User: A glutamine on one of the target's helices sits among aromatic, aliphatic and polar side chains of a modelled nanobody. The target is an ABM domain-containing protein from Saccharomonospora viridis.

Target sequence: MEIRAIAEMRIKPGVEIATVVECARQISSRAEEQDSATIAHNYYVDANRRLLVAHEHYEDSEAMIAHLNNMDPDVTQTLMSSVEVLSMRIFGKVSDELREMLTDFGSPSSSISSVGFTRR

Starting nanobody: QVKLQQSGGGLVQPGGSLRLSCAASESITGFNFMGWYRQAPGNQRELVATIIGRRIPLYADSVKGRFTISRDNAKNTVYLQMNNLEPGDTAVYYCNLLIVRIGQDPEEYWGQGTQVTVSS

Here is the predicted structure of the unmutated complex.
Amino acid sequence: MEIRAIAEMRIKPGVEIATVVECARQISSRAEEQDSATIAHNYYVDANRRLLVAHEHYEDSEAMIAHLNNMDPDVTQTLMSSVEVLSMRIFGKVSDELREMLTDFGSPSSSISSVGFTRR
Amino acid sequence: QVKLQQSGGGLVQPGGSLRLSCAASESITGFNFMGWYRQAPGNQRELVATIIGRRIPLYADSVKGRFTISRDNAKNTVYLQMNNLEPGDTAVYYCNLLIVRIGQDPEEYWGQGTQVTVSS
Repeated sequence: MEIRAIAEMRIKPGVEIATVVECARQISSRAEEQDSATIAHNYYVDANRRLLVAHEHYEDSEAMIAHLNNMDPDVTQTLMSSVEVLSMRIFGKVSDELREMLTDFGSPSSSISSVGFTRR
Repeated sequence: QVKLQQSGGGLVQPGGSLRLSCAASESITGFNFMGWYRQAPGNQRELVATIIGRRIPLYADSVKGRFTISRDNAKNTVYLQMNNLEPGDTAVYYCNLLIVRIGQDPEEYWGQGTQVTVSS
């Protein structure tokens, strides 16, 4: 079952927005180049509100685990030290292994039921 | 609130080995990066190695194959085994802990630093 994740982040006062956007660009580019089972990894920026939203889409739980295991530590640590994570939502059937990894992050919301369609 | 106590370090000849330790004063919960930075005189502080969460060790290219980072979660301790040391590894080594929790600012803690000197 495909996994979708949405994370909302506030860029801390005093941090240059351009620095955070560059971190996001590098994370997205590395995933596109190296994480073949990652379907989408997009960031959206509202500079006036200092908000960064990540929209992630994976083929399954294993794809998300592979992405997490392949992240650049310096870029990722720079990003995560520069923002407050406001929320994280996970959609899809989360495997036991993925749930264990996400438990360290906190208590992200998850949902396994869906109604609707995707037009290809 | 979390205190990081470092031990190890010292003077060693090229080709030698050292092991650094860093103990946290309490159990670390949440998504975190725990590892080591170093700073040589006149240089910027640089990432050496870190463990993301409980199990993902990541390394700077300059130390891959020579350094091994490990973590004992029961002791709240991270270790850096440094083998085949070179004069270019001479620096002050700092333990670093970055904790990320949803809805809170990230928390970052640094150890006191320990000198590693590689000289004949």

How should I read its mutants?

Advisor: That glutamine is target Q77, with both chains numbered sequentially rather than by an antibody scheme. Structures and outcomes alike are computed, with each effect coming from a comparison of predicted interfaces and none from measurement. Substitutions are in the nanobody, and each mutant is judged against the baseline, the best design so far.

User: What does F33A/R55S/I56Y do? F33 in CDR1 lies against target T76, Q77 and M80. In CDR2, R55 pairs with target E97 and I56 touches N69.

Advisor: It is a large predicted loss. Y56 adds target M101, but S55 has no stable partner and A33 only grazes Q77 and M80. Lost aromatic packing may contribute, though the substitutions cannot be separated.

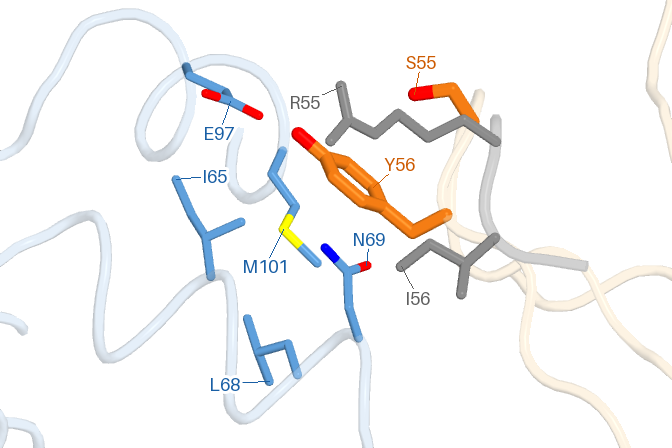
I56Y and R55S near target N69, E97 and M101, with old side chains gray, new ones orange and target residues blue. The close-ups each come from a single predicted structure, whose polar contacts are dashed; the discussion ignores those that don't recur across predictions.

User: And L58Y/G103R/P106W? L58 in CDR2 touches target P73. In CDR3, G103 hydrogen-bonds to the target V85 backbone, and P106 rests against K12 and S81.

Advisor: Computed binding goes down sharply. No reliable arrangement emerges, so crowding by the larger side chains is only a guess.

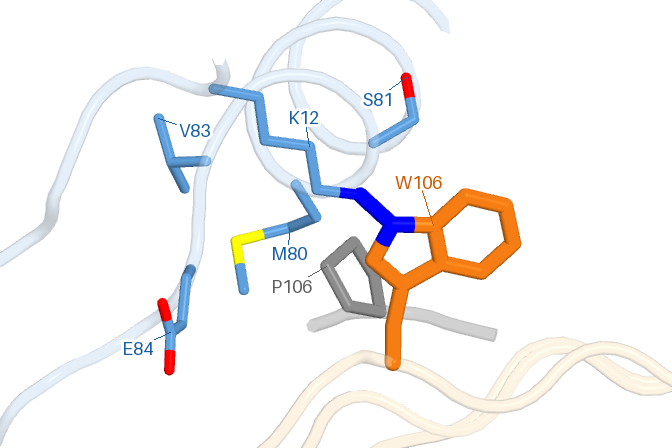
P106W with target K12, S81 and E84.

User: What about T50N/R55I/L98F? T50 in CDR2 grazes target P73 and Q77, R55 pairs with E97, and L98 in CDR3 nestles against Q77, M80 and S81.

Advisor: This is expected to hurt badly. The nanobody's placement becomes uncertain, leaving no contacts to explain why.

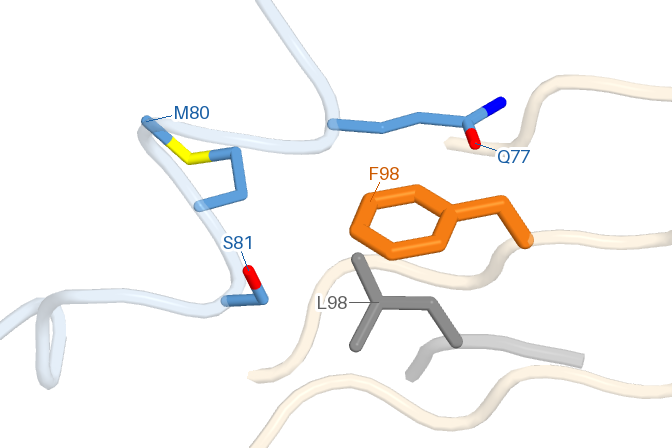
L98F with target Q77, M80 and S81.

User: How does L58V/N96Q/G103Y fare? The original residues touch target P73, hydrogen-bond to Q77 and bond to the V85 backbone, respectively.

Advisor: It is far inferior by the score. Those interactions survive and Y103 adds target L86, but L98 loses M80 and R55 loses E97. A shift in the fit may be responsible.

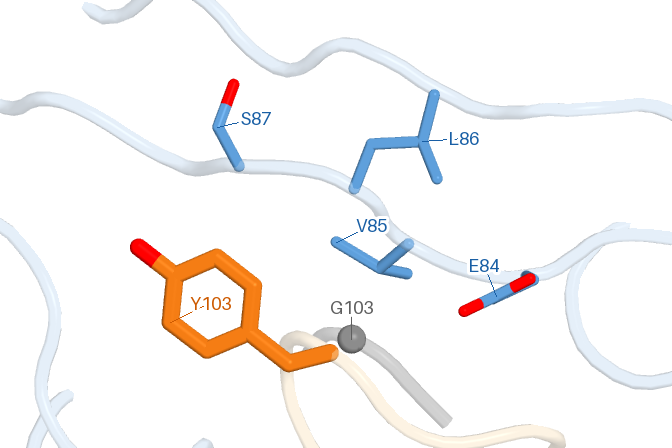
G103Y with target E84, V85 and L86.

User: F33E/L98P/P106E replaces residues covering target T76, Q77, M80, S81 and K12. What happens?

Advisor: It is predicted to be strongly deleterious, with no trustworthy pose. Charge on a packing surface and a backbone-restricting proline are both plausible causes.

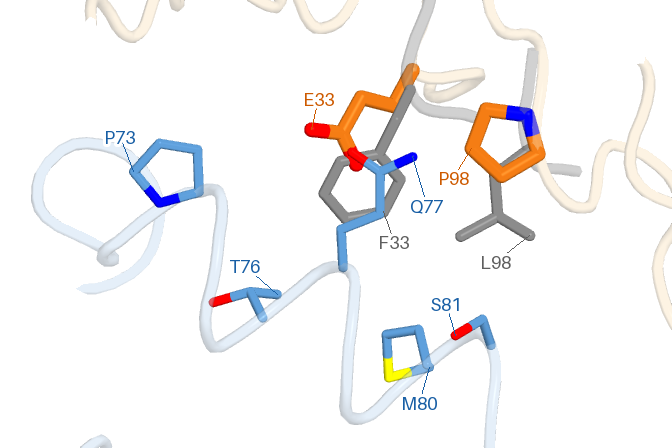
F33E and L98P laid onto the earlier design's pose, near target Q77 and M80.

User: What about E108L, where the CDR3 glutamate just brushes target Q77?

Advisor: It is predicted to be neutral, so the baseline stands. L108 finds no lasting partner, suggesting a peripheral position. The bridge from R55 to target E97 also disappears at no evident cost.

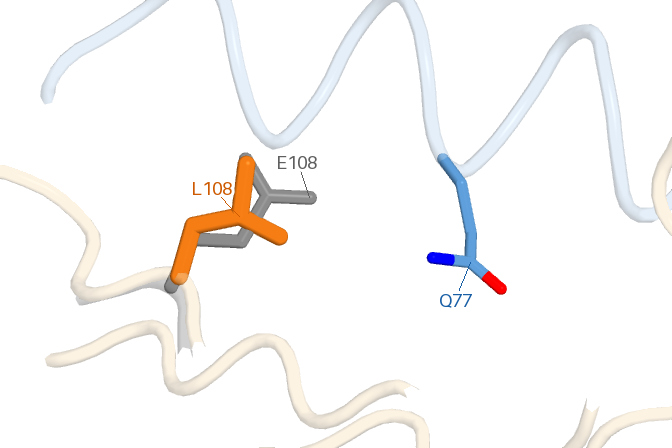
E108L with target Q77.

User: And F31Y in CDR1? F31 lies against target D104 and F105, with a backbone hydrogen bond to D104.

Advisor: Computed binding is essentially unchanged. Y31 keeps the same interactions, so its hydroxyl seems to add nothing.

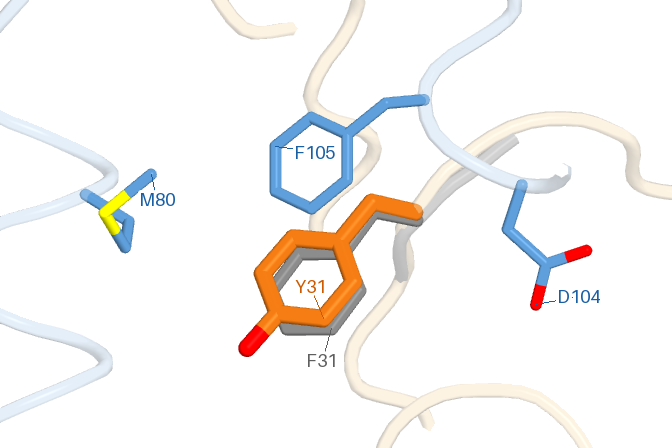
F31Y with target D104 and F105.

User: What does L58F do to the contact with target P73?

Advisor: The mutant is about level by the score. F58 still meets P73 and nanobody I52 joins it, while L47 loses P73, F33 loses M80 and R55 loses E97. The ring seems to redistribute contacts without improving them.

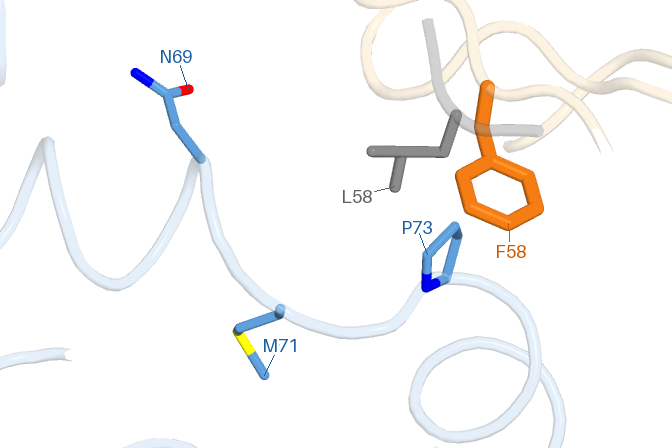
L58F with target N69, M71 and P73.

User: How about F31W/F33Y/L98N? F31 covers target D104 and F105, while F33 and L98 share Q77 and M80.

Advisor: A large predicted loss follows. The model cannot settle on a complex, so no single substitution can be blamed.

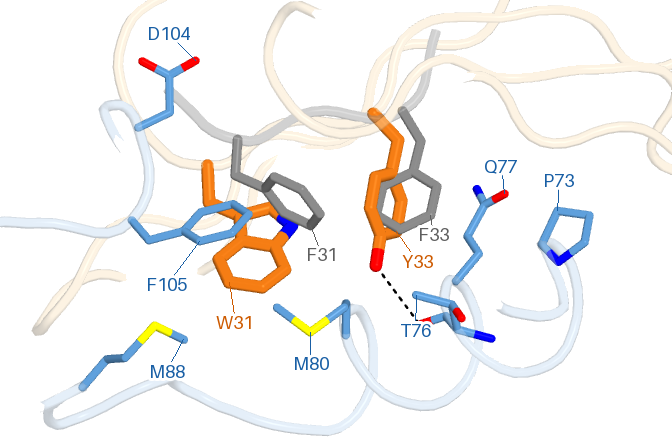
F31W and F33Y with target Q77, M80, D104 and F105.

User: And F33I alone, replacing the ring against target T76, Q77 and M80?

Advisor: It is expected to hurt. I33 only skims T76 and Q77, and new contacts from T50 to target P73 and E108 to Q77 do not compensate. Isoleucine probably lacks the ring's reach and broad face.

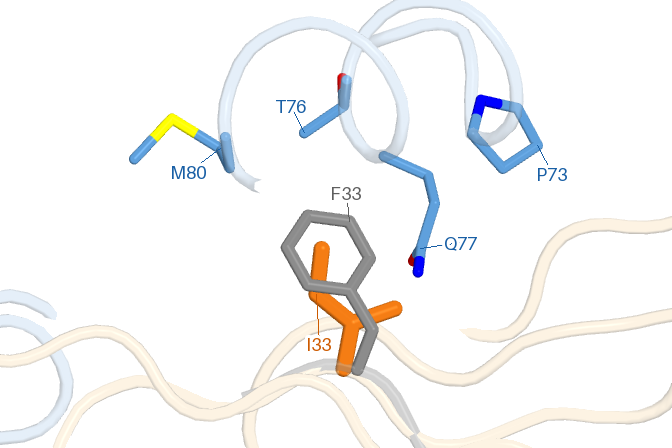
F33I with target T76, Q77 and M80.

User: What about D105L in CDR3, where the aspartate sits near target E84?

Advisor: It is expected to help, and becomes the baseline. L105 leans against target K12, although R55 loses E97. Removing repulsion between neighboring carboxylates is the likely benefit, perhaps aided by contact with the lysine's hydrocarbon stem.

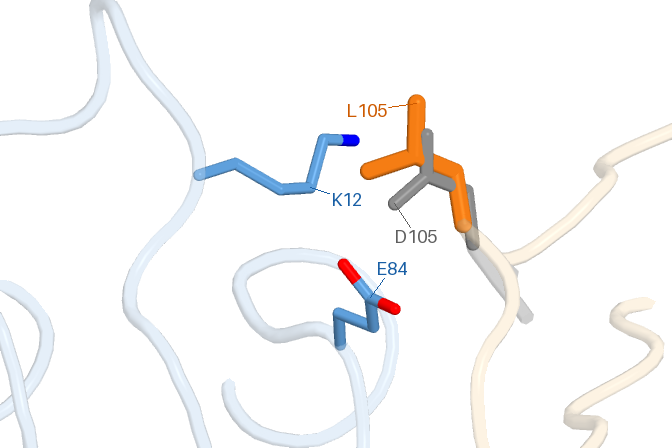
D105L with target K12 and E84.

User: With D105L in place, what does G30L/I52S/L98I do? G30 in CDR1 brushes target D104, I52 in CDR2 has no consistent partner, and L98 meets Q77, M80 and S81.

Advisor: Computed binding goes down steeply. L30 and S52 gain nothing, I98 keeps only Q77, and nanobody Y37 and I56 lose packing. Isoleucine's earlier branch may fit poorly, but it is not tested alone.

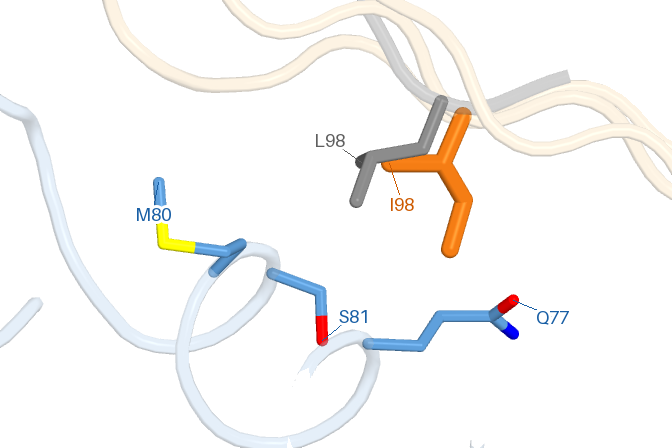
L98I with target Q77, M80 and S81.

User: And F31T/Y59T/I102W? F31 and CDR3's I102 both touch target F105, while Y59 in CDR2 grazes P73.

Advisor: This is a predicted gain, and all three substitutions join the baseline. T31 hydrogen-bonds to the target backbone at D104 and G106, W102 spreads over V85, M88, G106 and P108, and T59 stays marginal. I52 picks up target F105, while Y37 loses Q77 and I56 loses N69. The broad indole and new hydrogen bonds may both help, but the credit belongs to the set.

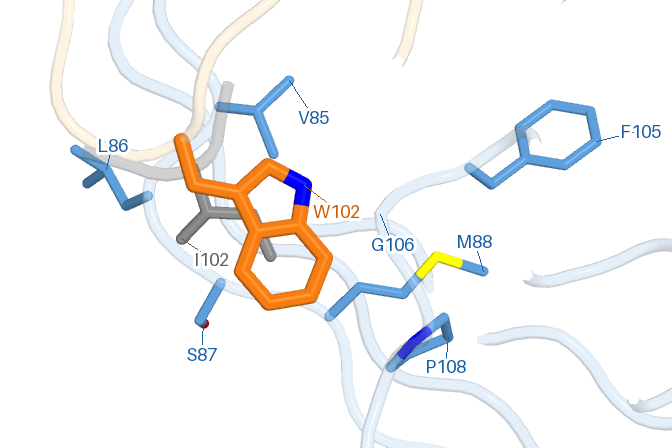
I102W with target V85, M88, G106 and P108.

User: What about I52F/R55Y/P106L? I52 now touches target F105, R55 forms a salt bridge with E100, and P106 rests against K12 and S81.

Advisor: It is inferior by the score. F52 adds target T76 and M80, and Y55 contacts E100 and M101 without the charge pairing. L106 scarcely reaches its neighbors, and T31 loses its hydrogen bonds. These losses seem to outweigh the added packing.

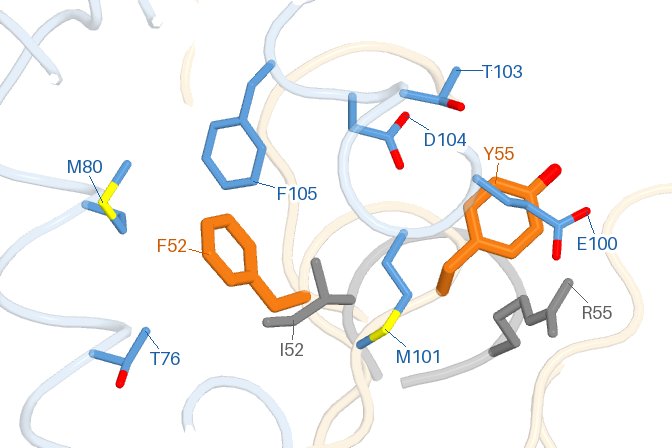
R55Y and I52F with target M80, E100, M101 and F105.

User: How does L98Y fare alone, where leucine meets target Q77, M80 and S81?

Advisor: It is predicted to be highly deleterious. Y98 retains only S81, N96 loses its bond to target Q77, and V100 leaves M80 and V85. The ring is probably too bulky and displaces its neighbors.

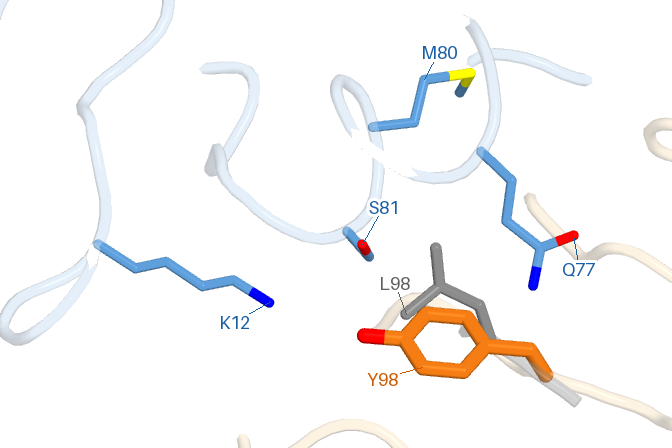
L98Y with target Q77, M80 and S81.

User: And L58A/L98F/L105A? L58 now covers target N69, M71 and P73, L98 holds the same site, and L105 lightly brushes K12 and E84.

Advisor: Computed binding goes down heavily, and no dependable pose remains. That fits a ring being unwelcome at 98, though the alanines could also contribute.

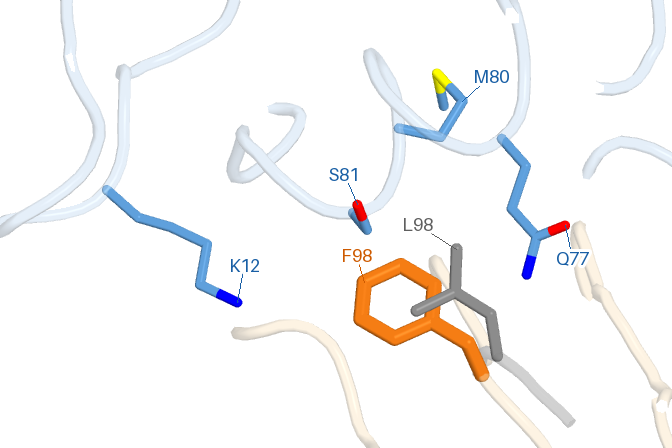
L98F with target Q77, M80 and S81.

User: What about L98N alone, against that same patch of target Q77, M80 and S81?

Advisor: It is a large predicted loss. N98 makes only faint contact with Q77 and S81, N96 loses its bond to Q77, and T31 loses G106. Asparagine is close to leucine in size but polar, so this position appears to need hydrophobicity as well as shape.

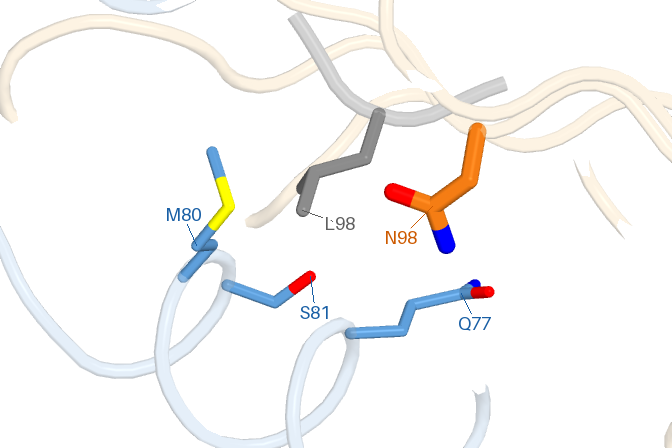
L98N with target Q77, M80 and S81.

User: Which design comes out best overall?

Advisor: F31T/Y59T/I102W/D105L, a large predicted gain over the start, with a confidently modelled interface.

Final nanobody: QVKLQQSGGGLVQPGGSLRLSCAASESITGTNFMGWYRQAPGNQRELVATIIGRRIPLTADSVKGRFTISRDNAKNTVYLQMNNLEPGDTAVYYCNLLIVRWGQLPEEYWGQGTQVTVSS

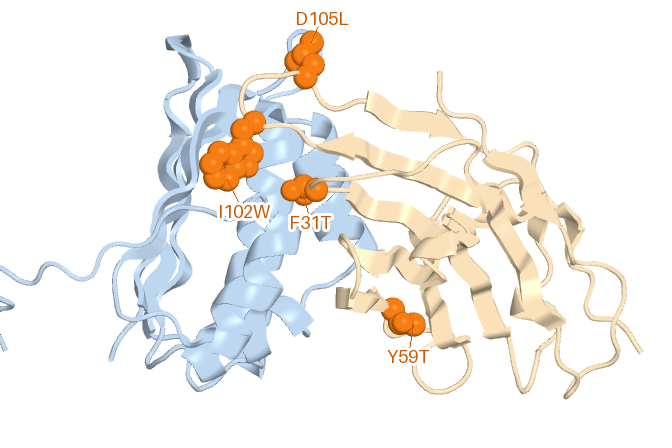
The whole final complex, with the target pale blue, the binder pale orange and side chains that differ from the start as orange spheres.

User: What does this target want from a binder?

Advisor: The predictions favor hydrophobic cover for the target helix bearing T76, Q77, M80 and S81, supplied by phenylalanine at nanobody position 33 and leucine at 98. N96 hydrogen-bonds to Q77, and every mutant altering 33 or 98 is predicted to be worse.

Around that core, they favor an uncharged residue at 105 near target E84, and the combination containing a small hydrogen-bonding threonine at 31 and a broad tryptophan at 102. The best design also keeps G103 bonded to the target V85 backbone and P106 against K12 and S81, though neither is tested alone. Phenylalanine at 58 and leucine at 108 are tolerated in the starting design.

The computed results argue against shrinking the side chain at 33, putting a ring or polar group at 98, or placing negative charge beside target E84.